# Substitutions in a minibinder against an EssD-like protein

The target is a type VII secretion system protein EssD-like domain-containing protein from Gammaproteobacteria.

Target sequence: MQVKIDGKYFDLKAGQKGAWNKLENKPEANSIYKFDNGYTYKTNANGRVNNVEANLKLETNDRNKYQQTNSGKNNGRLPDDHGGHLIASMFKGPGEGINIVPMDKTFNGSSGKWYQLETDWKKALENKQSVKVNIQPVYSAPGKRPDSFIVTHQIGSADPIRQTLKNTATGK

Starting minibinder sequence: NNNYSTAELIAMILAVIDDPGLSDEEVRYRFLHLLVQLMRKNGVSEKDVREVVAEFSGVDPSDREMVKSFFEFVMEEYIQ

Here is the predicted structure of the unmutated complex.
Amino acid sequence: MQVKIDGKYFDLKAGQKGAWNKLENKPEANSIYKFDNGYTYKTNANGRVNNVEANLKLETNDRNKYQQTNSGKNNGRLPDDHGGHLIASMFKGPGEGINIVPMDKTFNGSSGKWYQLETDWKKALENKQSVKVNIQPVYSAPGKRPDSFIVTHQIGSADPIRQTLKNTATGK
Amino acid sequence: NNNYSTAELIAMILAVIDDPGLSDEEVRYRFLHLLVQLMRKNGVSEKDVREVVAEFSGVDPSDREMVKSFFEFVMEEYIQ
């Protein structure tokens, strides 16, 4: 199902090694990018992704090292940031730039709150429960680095859970 | 053949990026050809060469700033 809003609308497939999708690496402002697996990315007036919706699937996509290294470079990225996936590669998140933002390395690292959240989703999917997510990067400064993430997830038939995670080492 | 120095290859790559008269297809071909020579001259493994070439598929050669950004990435990650 396609949804049209006053922005441009794009139907896309996630790329892979040797066939990366150029349109997904530099998304346009005020646009909706709907992937063939139903994952939907919306950009704001500044061309920054501010809404991602996904029914997660446990299936690994390829990573793009250039896109992870380049995300937010000279545009809000801090020296030790990771190029973090909004939807992890293990959940079929695209390796293109639309899905990559600067994240605090501890936050995104194996002891961080972002990694813990992704681990919870992985375990739910391994237990045959559905995982629906909405991720809203929040920006208070110019550049591609979000200050926080508003994350809503619904595991199986449980009530949705909404939380705000700061893009800091502690998530707070 | 591959008699060019590292400095000569870098200069040739920058000349390709900065040439407004080249078509997108010419930029893609010449840039990758020279980039592969530069990487091999500097001891980059064939596995890494193939991965870099594959990563470039997502770069629009008409966006010369992105081509230059990609070149800087290769320099930082594999050469320097």

All structures and outcomes here are computed predictions, not laboratory measurements.

## Candidate 1

What does E77P do in the binder's helix 4?

Result: The candidate is a poorer predicted binder. Binder Glu77 forms a salt bridge with target Lys65, whereas the proline variant cannot be placed reliably. Both the lost charge and proline's disruption of helices may contribute.

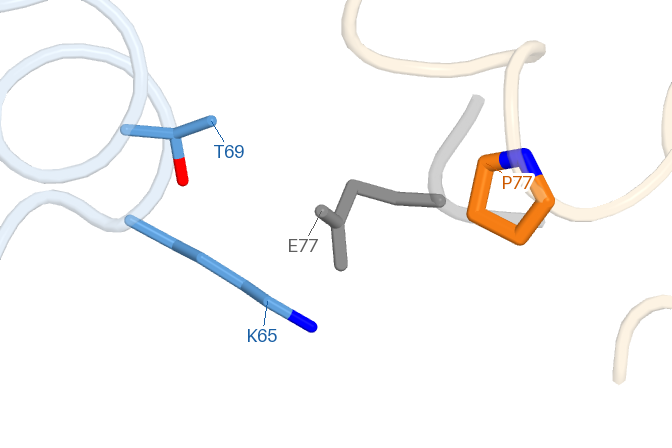
E77P overlaid on the parent's pose, with the old side chain gray, the new one orange, and target Lys65 and Thr69 blue. In every panel, a dashed line is a polar contact in that particular model; a bond that most other predictions lack is treated as absent in the text.

## Candidate 2

How does F73L, also in helix 4, fare?

Result: A weaker binder is expected. Binder Phe73 rests against target Lys65, Tyr66 and Thr69. With leucine no dependable binding arrangement emerges, suggesting that this patch needs a broad, flat ring.

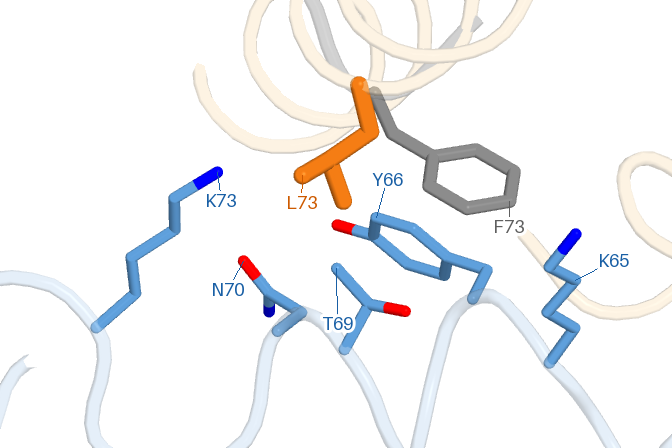
F73L overlaid on the parent's pose, with target Lys65, Tyr66 and Thr69.

## Candidate 3

What follows from the charge reversal E77R?

Result: This is a poorer predicted binder, with an uncertain position on the target. Arginine cannot replace glutamate's salt bridge to target Lys65 and probably repels that lysine.

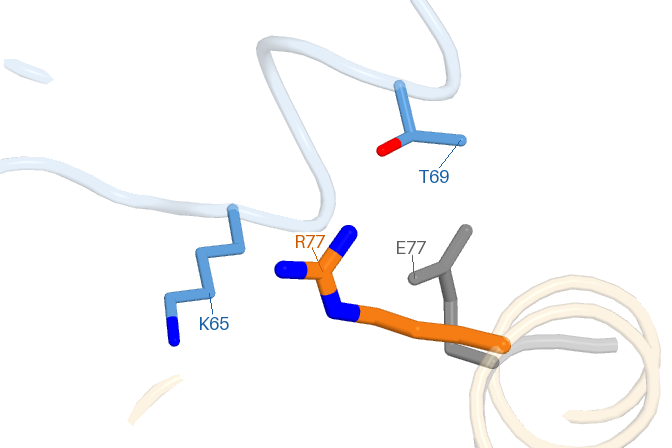
E77R with target Lys65 and Thr69.

## Candidate 4

What happens with F73M?

Result: The candidate is expected to be a weaker binder, and its placement is unresolved. Methionine is hydrophobic but flexible, and may cover target Lys65, Tyr66 and Thr69 less well than a rigid ring.

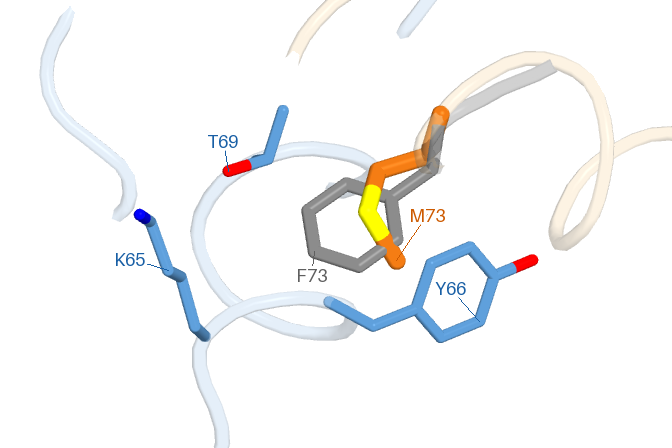
F73M overlaid on the parent's pose, with target Lys65, Tyr66 and Thr69.

## Candidate 5

Does R28K in helix 2 make a difference?

Result: Predicted binding is about the same. Neither side chain touches the target consistently. Binder Met66 loses contact with target Lys26 at no apparent cost, and the starting design remains the parent sequence.

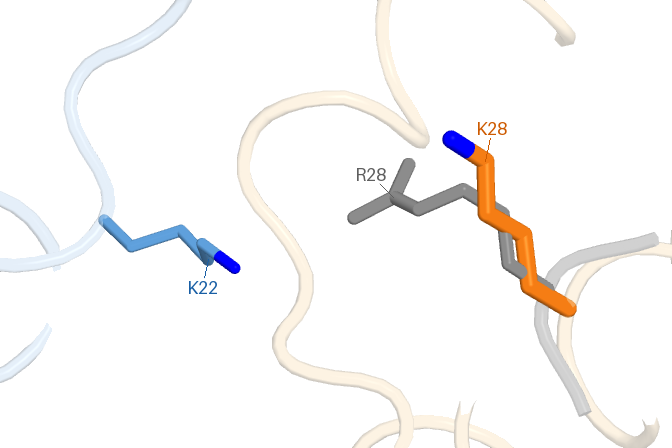
R28K with target Lys22.

## Candidate 6

What is the effect of E55K in helix 3?

Result: The substitution gives a poorer predicted binder. Binder Glu55 lies against target Lys65 and hydrogen-bonds to its backbone, while the lysine variant finds no convincing fit. A positive charge probably suits this lysine-rich surface badly.

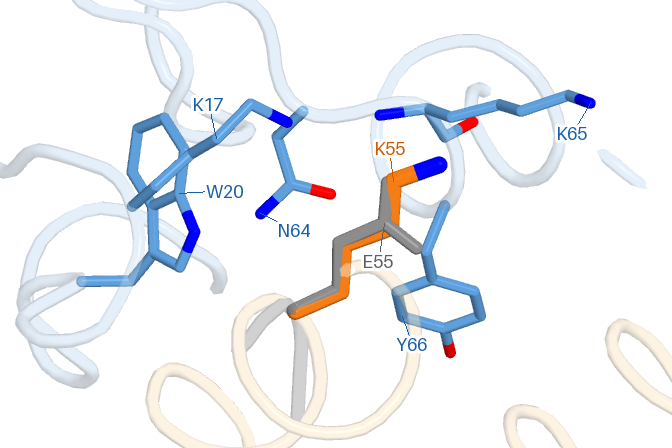
E55K overlaid on the parent's pose, with target Lys17, Trp20, Asn64 and Lys65.

## Candidate 7

How does E55D compare with the parent sequence?

Result: It is a better predicted binder. Binder Asp55 keeps the hydrogen bond to the backbone of target Lys65 but nestles against Asn64 instead. The shorter side chain seems to seat the negative charge more snugly. E55D is carried forward.

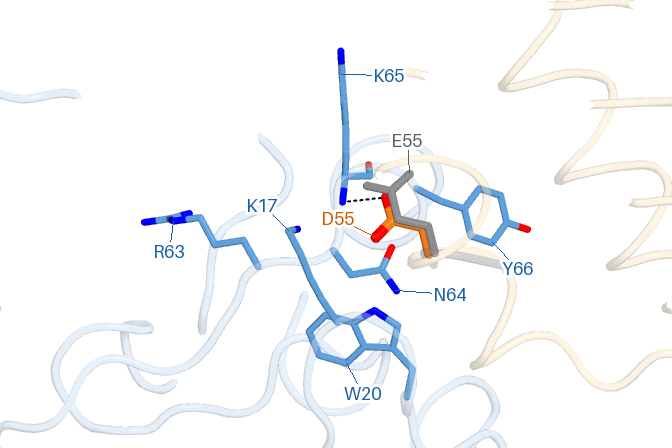
E55D with target Lys17, Trp20, Asn64 and Lys65.

## Candidate 8

What does A54G do, one position away?

Result: Binding is expected to be similar, so the parent sequence stays. Binder Ala54 touches target Lys17, whereas glycine only grazes Gly18, Ala19 and Trp20. Among other shifts, binder Asp55 trades its contacts with target Asn64 and Lys65 for a hydrogen bond to Trp20. Gains and losses may cancel.

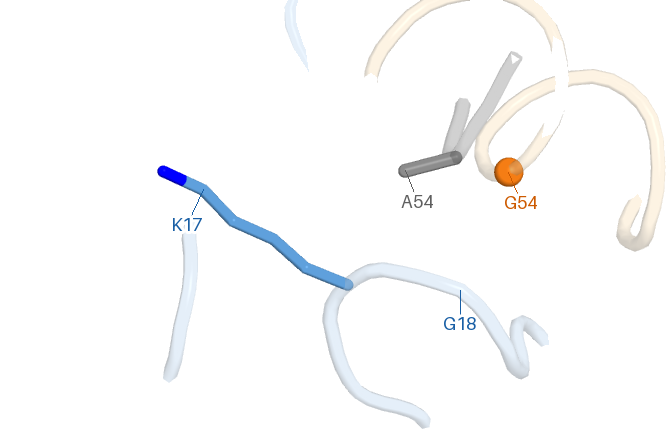
A54G with target Lys17 and Gly18.

## Candidate 9

What comes of adding a hydroxyl through F73Y?

Result: The candidate is a comparable predicted binder and is not retained. Tyrosine covers target Lys65, Tyr66 and Thr69 as phenylalanine does. Alongside the leucine and methionine outcomes, this points to a preference for an aromatic ring.

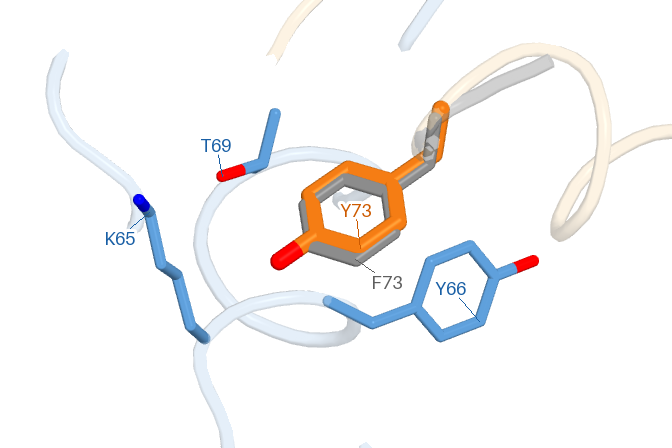
F73Y with target Lys65, Tyr66 and Thr69.

## Candidate 10

How does the interface respond to A54K?

Result: A stronger binder is expected. Binder Lys54 keeps alanine's contact with target Lys17 and also meets Gly18, forming a backbone-to-backbone hydrogen bond with it. Binder Asp55 gains a salt bridge to target Lys17 and a hydrogen bond to Trp20. The benefit may therefore come from local fit more than from lysine's charge. A54K joins the parent sequence.

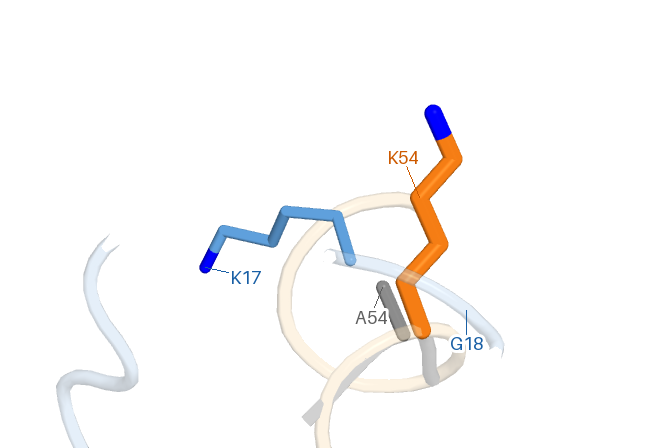
A54K with target Lys17 and Gly18.

## Candidate 11

What happens when M66D puts an acid into helix 4?

Result: This yields a better predicted binder. Binder Met66 touches target Lys26 and Tyr66; aspartate gives up the former but stays against Tyr66 and hydrogen-bonds to it. Binder Val59, in a loop, also comes to rest on that tyrosine. Engaging its polar and nonpolar parts together plausibly explains the gain. M66D is kept.

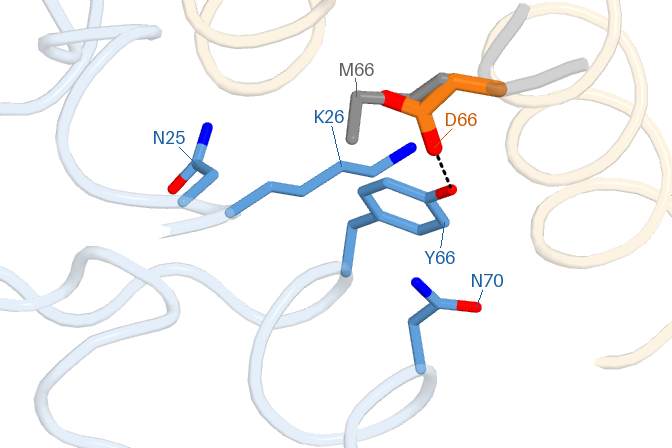
M66D with target Asn25, Lys26, Tyr66 and Asn70.

## Candidate 12

Where does F71L in helix 4 leave the design?

Result: Predicted binding is essentially unchanged, and Phe71 stays. Neither residue has a lasting target contact. Binder Asp60 gains a salt bridge to target Lys22 and binder Glu77 reaches target Thr69, without evident benefit.

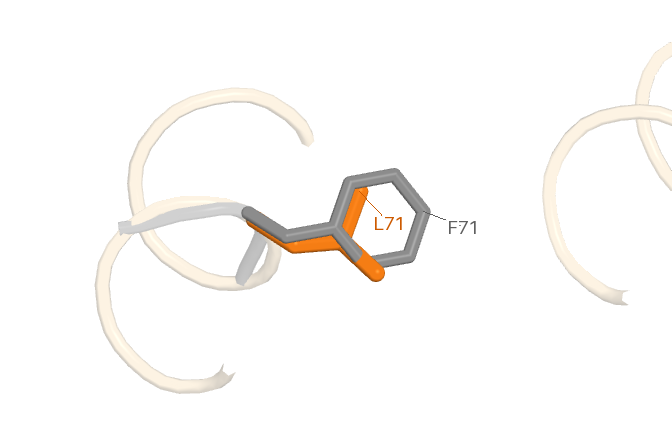
F71L, with no target residue close enough to draw.

## Candidate 13

What does removing a charge with E8Q do?

Result: The candidate is expected to bind about as well and is not adopted. This helix 1 position makes no steady target contact with either residue. Binder Asp60 again pairs with target Lys22, to little effect.

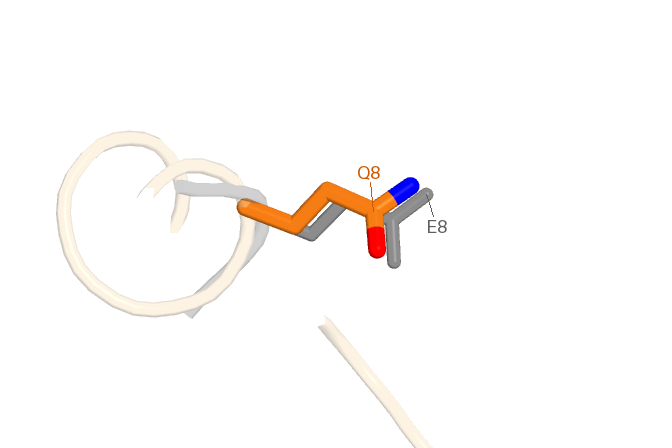
E8Q, with no target residue close enough to draw.

## Candidate 14

How does K54G fare?

Result: It is a poorer predicted binder. Glycine merely brushes target Gly18 and Trp20, and the backbone hydrogen bond to Gly18 disappears. Binder Asp55 also loses its salt bridge to target Lys17, supporting the idea that binder Lys54 helps position its neighbor.

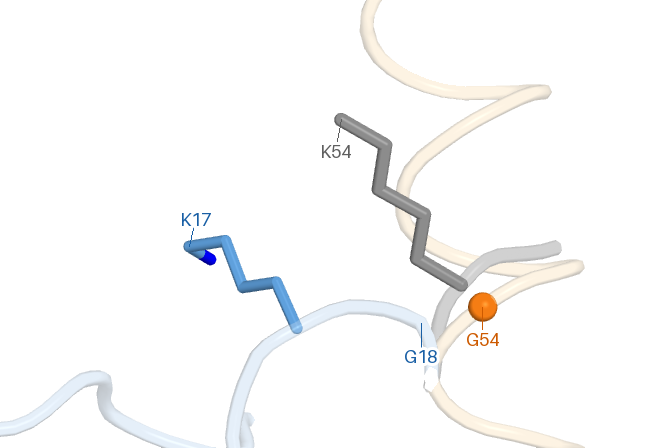
K54G with target Lys17 and Gly18.

## Candidate 15

What follows from D55F?

Result: The candidate is expected to be a far weaker binder. Phenylalanine lies against target Asn64 and Lys65 but lacks aspartate's salt bridge to Lys17 and hydrogen bonds to Trp20 and the Lys65 backbone. Binder Lys54, Ser57 and Ser69 lose hydrogen bonds too, so the bulky ring probably unsettles a wider polar network.

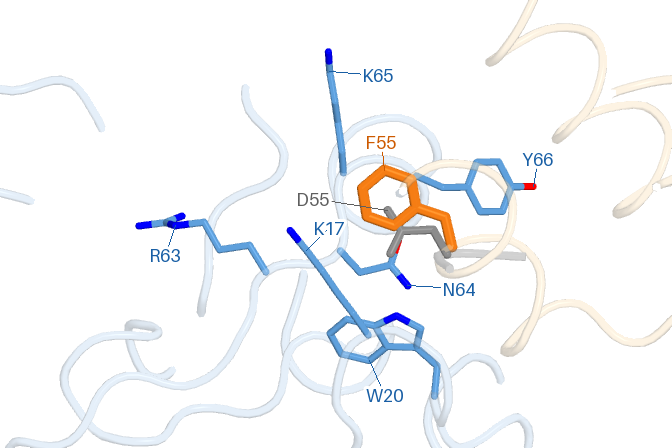
D55F with target Lys17, Trp20, Asn64 and Lys65.

## Candidate 16

What does restoring glutamate with D55E do in the current parent sequence?

Result: A poorer predicted binder emerges. Binder Glu55 retains the hydrogen bond to the backbone of target Lys65 but misses Lys17, Trp20 and Asn64. Since the charge is the same, side-chain length is the likely cause.

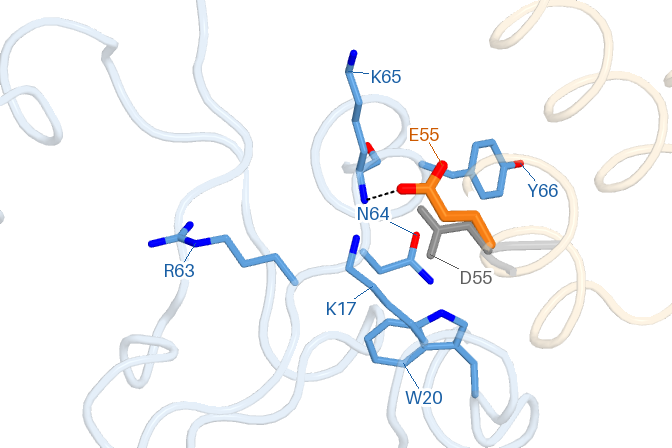
D55E with target Lys17, Trp20, Asn64 and Lys65.

## Candidate 17

What is the effect of E51P in helix 3?

Result: Expected binding holds level, and the parent sequence keeps Glu51. Proline still touches target Lys17 but cannot form glutamate's salt bridge. That bridge may be dispensable because binder Asp55 pairs with the same lysine.

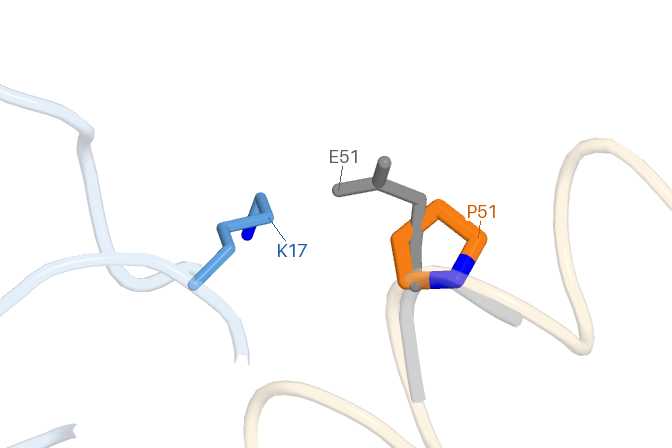
E51P with target Lys17.

## Candidate 18

What happens when S57A removes a hydroxyl from helix 3?

Result: This is expected to be a weaker binder. Binder Ser57 hydrogen-bonds to the backbone of target Gly18, Ala19 and Trp20, while alanine only rests against Gly18. The hydroxyl probably anchors this target loop, and serine stays.

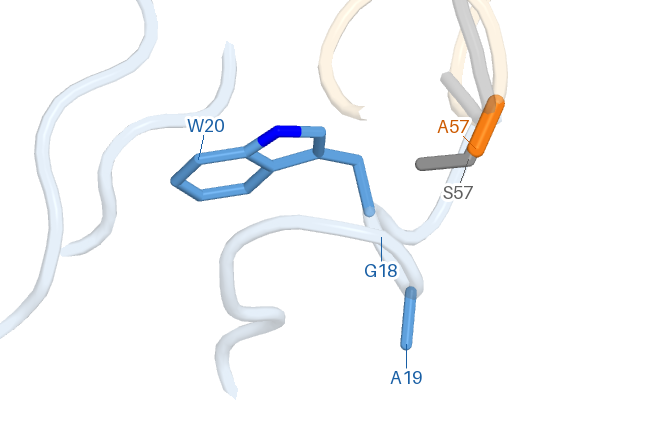
S57A with target Gly18, Ala19 and Trp20.

## What does this target want from a binder?

The best design carries A54K, E55D and M66D. It is a far better predicted binder than the starting design, with a confidently modelled interface.

Final sequence: NNNYSTAELIAMILAVIDDPGLSDEEVRYRFLHLLVQLMRKNGVSEKDVREVVKDFSGVDPSDREDVKSFFEFVMEEYIQ

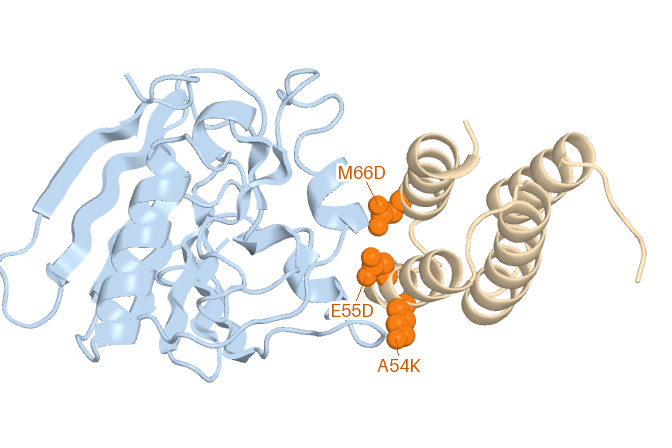
The final complex, with the target pale blue, the binder pale orange, and the side chains changed by A54K, E55D and M66D as orange spheres.

In binder helix 3, the predictions favor a precise polar fit. A short acid at position 55 links target Lys17, Trp20 and the Lys65 backbone. Lysine at binder position 54 and serine at 57 help hold the target loop from Lys17 to Trp20.

In helix 4, they favor aspartate at position 66 to hydrogen-bond with target Tyr66, an aromatic ring at 73 to cover target Lys65, Tyr66 and Thr69, and glutamate at 77 to pair with target Lys65. Binder Ser69 and Phe70 also meet target Tyr66, while binder Asp63 and Glu76 pair with target Lys26 and Lys73, respectively, though no substitution tests these positions.

The predictions argue against lysine, phenylalanine or the longer acid at binder position 55, glycine or alanine at 54, alanine at 57, leucine or methionine at 73, and proline or arginine at 77. The substitutions tried outside the interface make little difference, and an extra salt bridge alone does not guarantee a better predicted binder.